Researcher: The target is the KH-like domain of the GTPase Der from Chloroherpeton thalassium.

Target sequence: MKIDTSRLNNLMLNDIKRTPPSSKSGKEIKIKYLTQLATEPPLFGLFAGNPQLIEEHYKRFLERKLREHFGFEGTPIELKFRRK

Starting minibinder: MSELERIYREVERLLRRGLDPHDVREILRIAERLAVLLFDESVEVEDEDVDEVLDVAQEFAEMYNSGKPVDRETVERFYEILERILELERRRR

The two are predicted to dock like this:
């Protein structure tokens, strides 16, 4: 399933704003933009600053929100990060 | 013709024709296509230009989501970024 990029960003960036990622170092983690790179399995690319500091728990939060908004129940979701 | 070059010419066409206030959807889709190319590292770009592309894409998305007309100044910024990216690609042979 291909998700409209404007809708993907509108919903996901709002969730991220409400529950921002934190780092143990105190450095800011900023997720700036999302794009969908593939559909089988769904692969989402995220442009982010300091993406190496994102904890696994937060990645699962992102997956939960993707499923909540768009479905994918029972489907593995892959996340890939590009350092900006 | 590369996808990058195709994107560049699509934006050029919009600017030459004169922007319709409703062209925001078309320009947003073009910006989204560029973001995919930049993520895939198939185009070598400066980090600053990536940041500018993402900023412009978000500005277009805000215009689209708010029902506002496309801003010509923002489209011209997008075109200038594209021109720099394309020139860098061509200089690398």
């Amino acid at each position: 399933m291909k998700i409209d990029t404007s809708r993907l960003n509108n919903l996901m960036l709002n969730d991220i704003k409400r529950t921002p990622p934190s780092s143990k170092s105190g450095k800011e983690i900023k997720i700036k933009y999302l794009t969908q790179l593939a559909t089988e399995p769904p692969l989402f690319g995220l442009f982010a600053g300091n993406p190496q500091l994102i904890e696994e728990h937060y990645k699962r939060f992102l997956e939960r929100k993707l499923r909540e908004h768009f479905g994918f129940e029972g489907t593995p979701i892959e996340l890939k990060f590009r350092r900006k | 013709m590369s996808e990058l070059e195709r994107i560049y010419r699509e934006v050029e066409r919009l600017l030459r024709r004169g922007l319709d206030p409703h062209d925001v959807r078309e320009i947003l889709r073009i910006a989204e296509r560029l973001a995919v190319l930049l993520f895939d590292e198939s185009v070598e770009v400066e980090d600053e230009d990536v940041d500018e592309v993402l900023d412009v894409a978000q500005e277009f998305a805000e215009m689209y989501n708010s029902g506002k007309p496309v801003d010509r100044e923002t489209v011209e910024r997008f075109y200038e970024i594209l021109e720099r990216i394309l020139e860098l690609e061509r200089r690398r042979r």

Modeller: All structures and binding outcomes here are computed, not measured.

Researcher: The first candidate combines F39V and V50A. On binder helix 2, F39 rests against target L37, G45 to F47 and K80 to R82; on helix 3, V50 touches target F47. Is predicted binding preserved, improved or reduced?

Modeller: Greatly reduced, and no reliable bound arrangement emerges. Both edits shrink hydrophobic side chains, probably leaving the surface around target F47 poorly covered. The starting design remains the current lead.

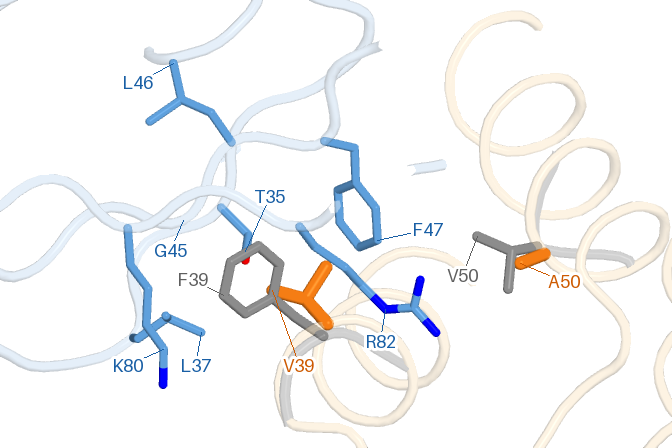
F39V and V50A overlaid on the earlier pose near target L37 and F47, with old side chains gray, new ones orange and target residues blue. Dashes in these pictures mark polar contacts in a single prediction; the text goes by what most predictions agree on, which may be fewer bonds.

Researcher: Binder A61, on helix 3, has no consistent target contact. Is predicted binding diminished in the A61L variant?

Modeller: No, it is enhanced. L61 reaches target S6, suggesting that leucine fills space alanine leaves empty. Binder E32 also gains a salt bridge to target K2 and a hydrogen bond to target T5. This becomes the current lead.

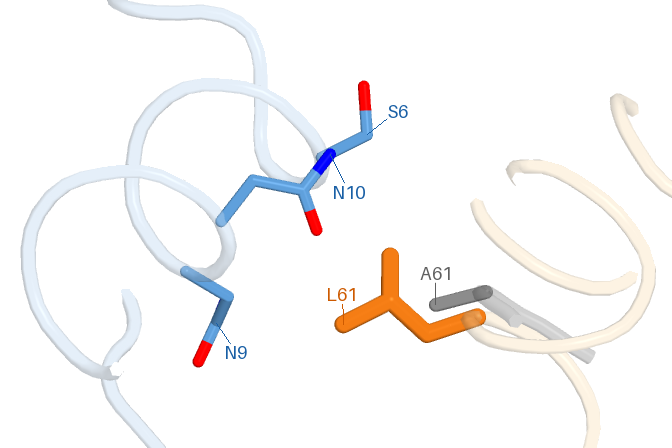
A61L beside target S6, N9 and N10.

Researcher: Binder loop residue V45 grazes target R82, while D55 on helix 3 forms a salt bridge with target K32. Is modelled binding impaired by V45D with D55Q?

Modeller: Yes, impaired. D45 pairs with target R82, but Q55 has no stable partner, and helix 2 loses packing against target T35 and F47. The new salt bridge apparently cannot repay those losses.

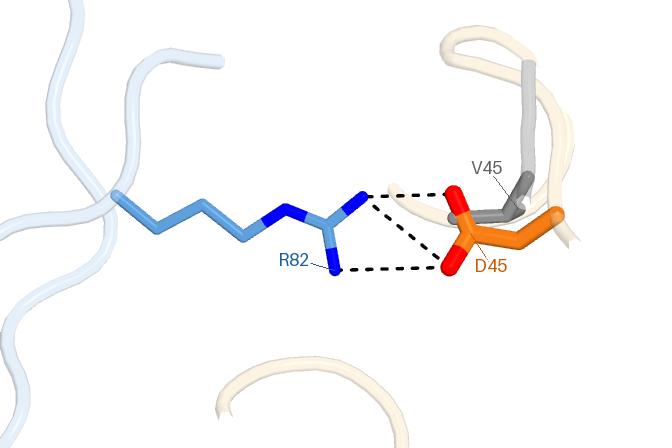
V45D beside target R82.

Researcher: On binder helix 3, D47 touches target K84, and V50 touches target F47 and K84. Claim: the D47Q, V50Y variant is a better predicted binder than the current lead. Agree or disagree?

Modeller: Disagree; it is predicted to bind far worse. Q47 only brushes target K84. Y50 adds target R82 to its contacts, yet helix 2 loses packing. Tyrosine's bulk may pry the surfaces apart, and removing an acid near lysine may also cost.

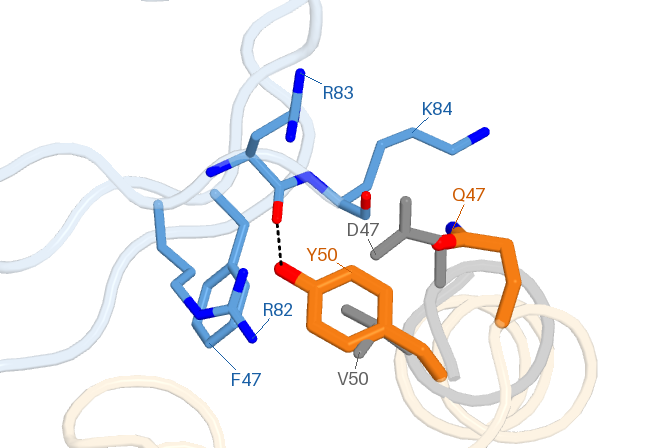
D47Q and V50Y among target F47, R82 and K84.

Researcher: Binder E32, on helix 2, bonds with target K2 and T5; D51, on helix 3, pairs with target K84. Does E32P with D51E sacrifice computed binding strength?

Modeller: Yes, a great deal. P32 merely skims target T5 and T35, and E51 hardly reaches target K32. Both salt bridges disappear, and proline, lacking a backbone amide hydrogen, may also distort the helix.

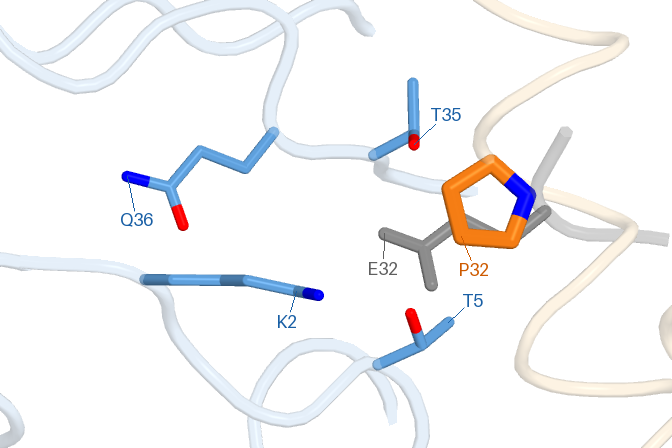
E32P near target K2, T5 and T35.

Researcher: E32K reverses the binder's charge facing target K2, and F39L removes the ring lying against target L37 and F47. Is the binder expected to attach better than before?

Modeller: No, far less well, and in a different orientation. K32 now meets target A38 and L43 and pairs with target E78, while L39 loses target T35, L46 and F81. The charge reversal may encourage the move.

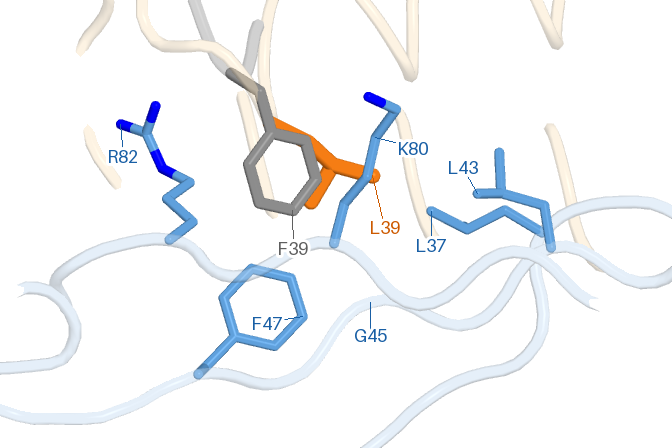
F39L near target L37, L43 and F47, with the old binder overlaid on the new pose.

Researcher: Binder A35, on helix 2, sits against target T35 and F47, a turn from where E32 holds target K2 and T5. Following E32V and A35M, is predicted binding preserved, improved or reduced?

Modeller: Sharply reduced, with no trustworthy placement of the binder. Valine cannot make glutamate's polar bonds, and methionine may crowd a spot that suits alanine.

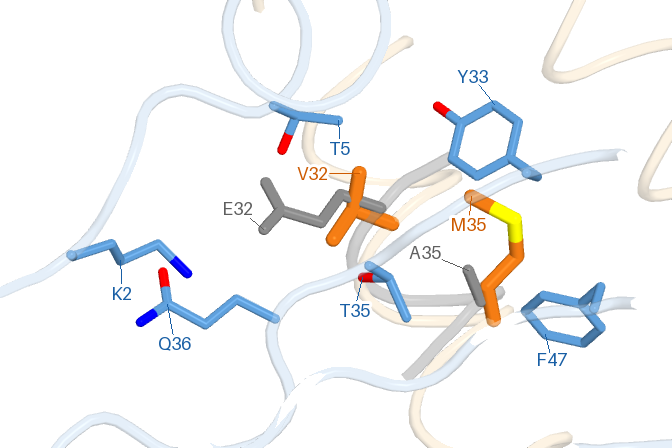
E32V and A35M near target K2, T5, T35 and F47.

Researcher: Binder D47 touches target K84, and D51 forms a salt bridge with it. Is computed binding diminished in the D47E, D51R variant?

Modeller: Yes, heavily. The binder shifts: E47 pairs with target K32 and touches target F47, while binder E32 loses its bonds. R51 lies close to target K32, where like charges probably repel.

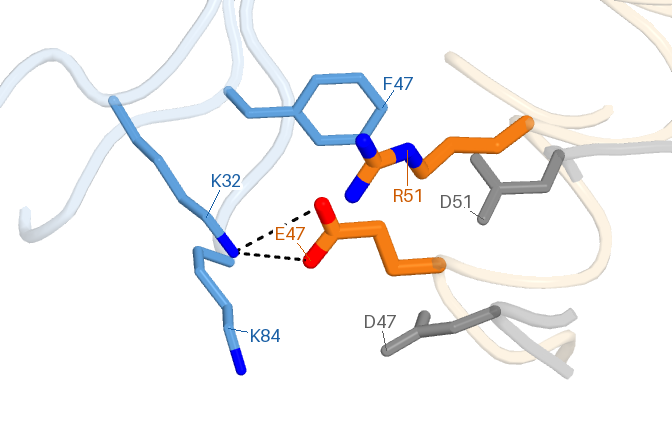
D47E and D51R near target K32, F47 and K84, with the old binder overlaid on the new pose.

Researcher: Binder F39 covers the patch around target G45, and D51 pairs with target K84. Is predicted binding impaired by F39L with D51E?

Modeller: Yes, severely. E51 bridges to target K32 and K84, and L39 makes a backbone hydrogen bond to target K80 but loses target T35, L46 and F81. The extra polar contacts seem a poor substitute for the ring's broad packing.

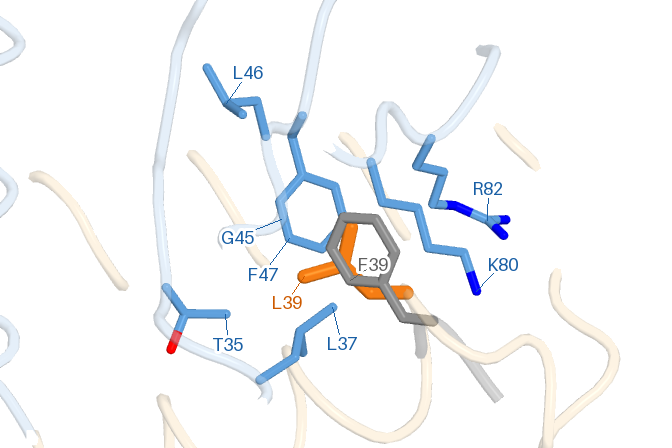
F39L among target T35, L37, F47 and K80.

Researcher: E32Y and A35Y put rings where the binder bonds to target K2 and T5 and touches target T35 and F47. Claim: this candidate beats the current lead in predicted binding. Agree or disagree?

Modeller: Disagree; it fares far worse. The binder slides, bringing Y32 onto target A38, P41 and L43, and Y35 onto target L37 and L43. The original fit probably cannot house both rings.

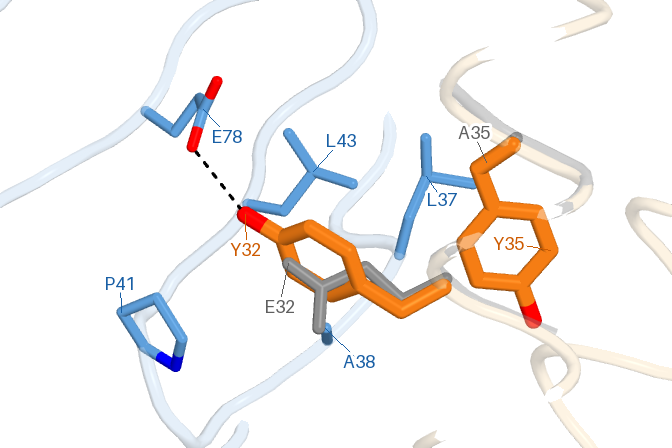
E32Y and A35Y near target L37, P41 and L43, with the old binder overlaid on the new pose.

Researcher: Binder L28, on helix 2, has no lasting target contact, while E32 bonds with target K2 and T5. Does L28F with E32N sacrifice predicted strength?

Modeller: No, it improves. F28 lies against target T5, S6 and Y33. N32 gives up the salt bridge but hydrogen-bonds to target T5, Y33 and T35. Both the added ring and the compact amide, which donates and accepts hydrogen bonds, plausibly help. The current lead now carries both edits alongside A61L.

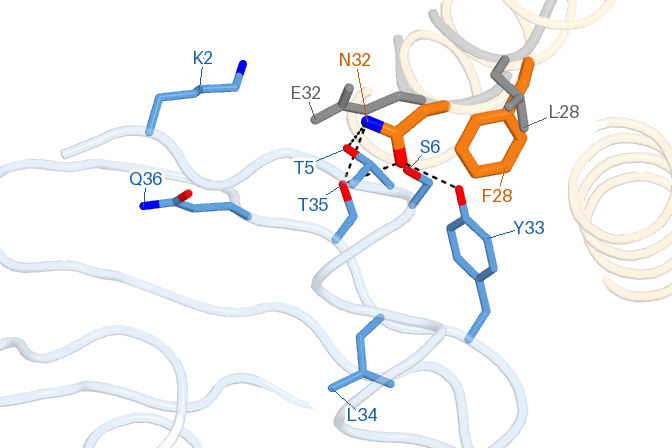
L28F and E32N among target T5, S6, Y33 and T35.

Researcher: F28L removes that binder ring from target T5, S6 and Y33, and F39Y adds a hydroxyl to the ring against target G45 and F47. Is the binder expected to attach better?

Modeller: No, much less well. L28 only grazes target S6 and Y33. Y39 hydrogen-bonds to the backbone of target K80 and F81 but loses target T35 and L46. Lost packing at either position could be responsible.

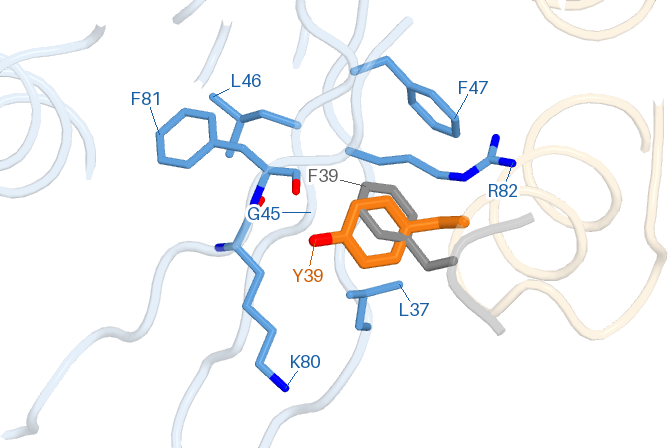
F39Y beside target F47, K80 and F81.

Researcher: Binder N32 bonds with target T5, Y33 and T35, and F39 spreads across target L37 and F47. Is modelled binding preserved, improved or reduced following N32I and F39I?

Modeller: Drastically reduced, leaving no dependable complex to inspect. Isoleucine offers neither an amide's hydrogen bonds nor a flat aromatic face, so both sites probably suffer.

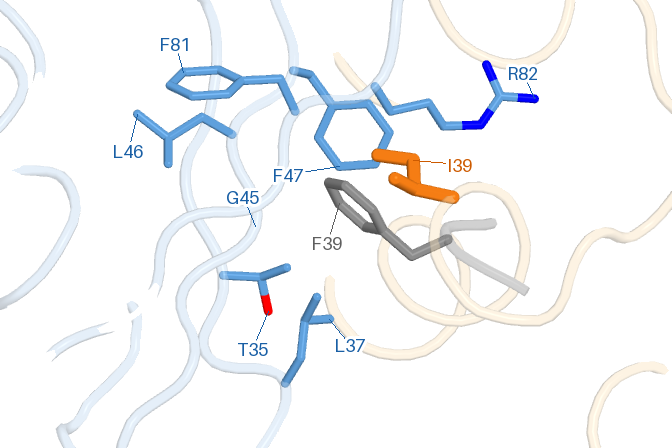
F39I overlaid on the earlier pose near target L37, G45 and F47.

Researcher: Binder F39 occupies that same patch, and L61 leans on target S6. Is predicted binding diminished in the F39Q, L61S variant?

Modeller: Yes, greatly. Q39 hydrogen-bonds to target T35 and the backbone of target G45, and S61 to target S6, but binder F28, N32 and A35 lose contacts. Polar groups must shed water to bond, so they may not compensate for the hydrophobic surface removed.

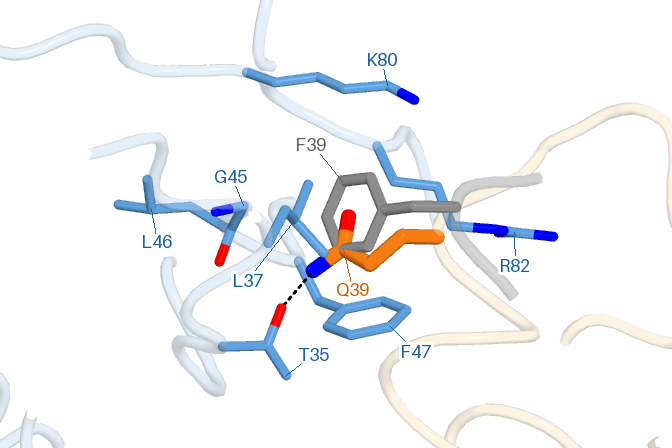
F39Q among target T35, G45 and F47.

Researcher: Binder V50 touches target F47 and K84, and D51 pairs with that lysine. Is computed binding impaired by V50A with D51E?

Modeller: Yes, badly. A50 keeps no steady contact, and E51 switches its salt bridge to target K32. Alanine is probably too short here, though the change of partner may matter too.

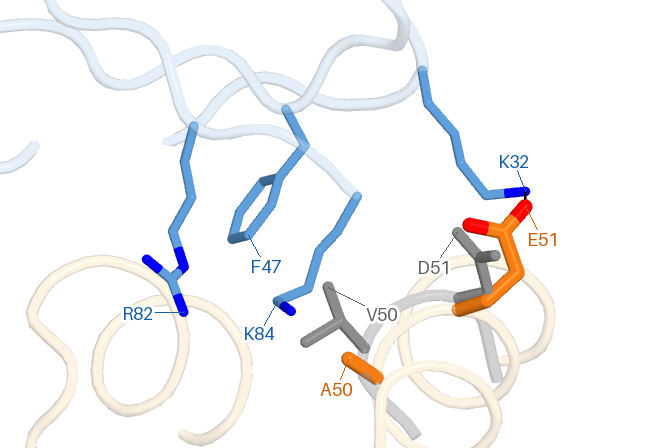
V50A and D51E near target K32, F47 and K84.

Researcher: Binder L38, on helix 2, touches target F47 and makes a backbone hydrogen bond to target R82; L88, on helix 4, has no regular contact. Claim: L38F with L88K gives a better predicted binder than the current lead. Agree or disagree?

Modeller: Agree, and both edits join the current lead. F38 keeps the same partners, and K88 gains none, so their own contacts do not explain the gain. The ring may settle its surroundings: binder V45 gains a backbone hydrogen bond, and D47 a salt bridge, to target R82.

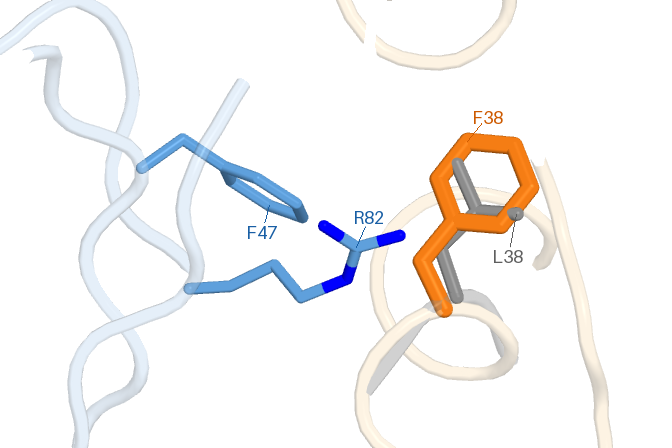
L38F beside target F47 and R82.

Researcher: Binder A57, on helix 3, rests against target Y33. Does A57E sacrifice predicted binding strength?

Modeller: Yes, it does. E57 still touches target Y33 and adds a hydrogen bond to it, so the contacts offer no clear explanation. Partly burying a charge may cost more than the bond returns.

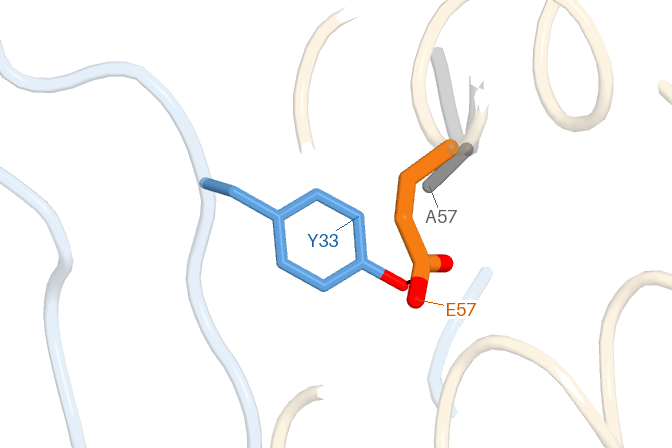
A57E beside target Y33.

Researcher: Binder V50 sits against target F47 and K84. After V50I, is the binder expected to attach better?

Modeller: No, about as before. I50 keeps those contacts and reaches target R82, suggesting room for an extra methyl group but little reward. The current lead retains valine.

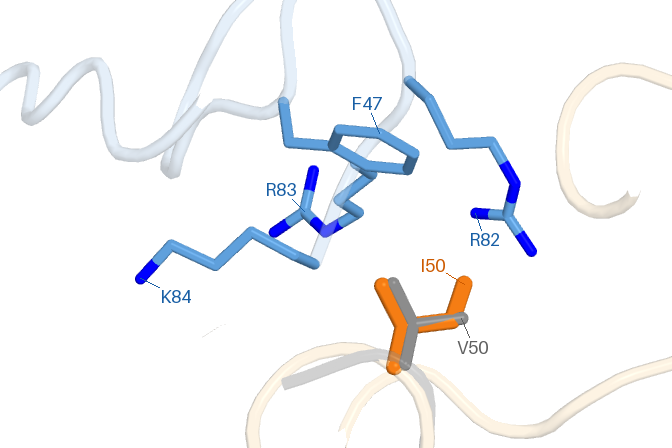
V50I among target F47, R82 and K84.

Researcher: Binder A35 touches target Y33 and F47, beside the patch under binder F39. Following A35F and F39M, is predicted binding preserved, improved or reduced?

Modeller: Greatly reduced. F35 adds target T35, but M39 loses target T35 and F81, and binder N32 loses its bond to target Y33. Crowding at 35 and the missing ring at 39 are both plausible causes.

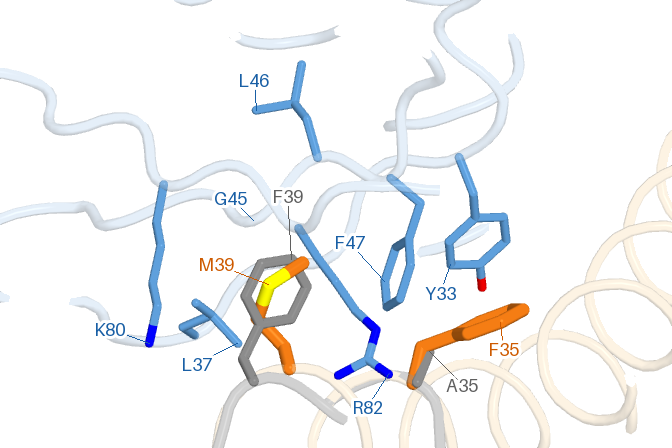
A35F and F39M near target Y33, L37 and F47.

Researcher: Which design comes out best overall?

Modeller: The one carrying L28F, E32N, L38F, A61L and L88K. It has a confidently modelled interface and is predicted to bind far better than the start.

Final sequence: MSELERIYREVERLLRRGLDPHDVREIFRIANRLAVLFFDESVEVEDEDVDEVLDVAQEFLEMYNSGKPVDRETVERFYEILERILEKERRRR

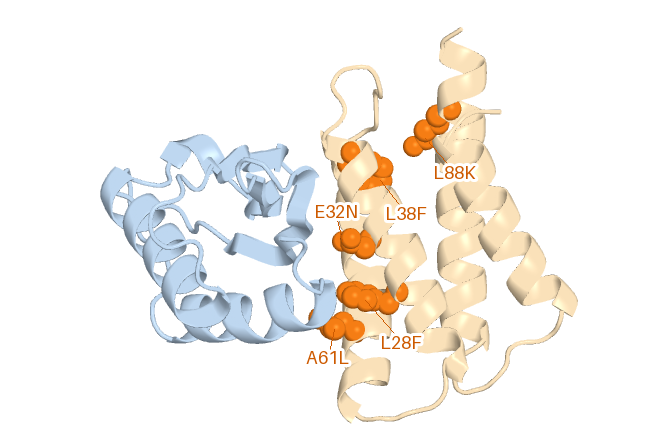
The final complex, with the target pale blue, the binder pale orange and side chains that differ from the start as orange spheres.

Researcher: What does this target want from a binder?

Modeller: On binder helix 2, the predictions favor aromatic packing: F39 across target L37, G45 to F47 and K80 to R82, F38 on target F47, and F28 against target T5, S6 and Y33. Between these rings, they favor a small A35 and an amide at 32 bonding to target T5, Y33 and T35.

On binder helix 3, they favor valine or isoleucine at 50, alanine at 57 and leucine at 61. Binder L54, never edited, also lies on target Y33 and F47. The binder's acidic D47, D51 and D55 complement the target's basic K32, R82, R83 and K84.

In the binder, they disfavor replacing F39, enlarging A35, putting alanine or tyrosine at 50, altering those aspartates, and placing glutamate at 57. Only the last is isolated by a single edit; the others come from paired edits and are less certain. Extra polar contacts repeatedly fail to rescue predicted binding when packing around target T35 and F47 is lost.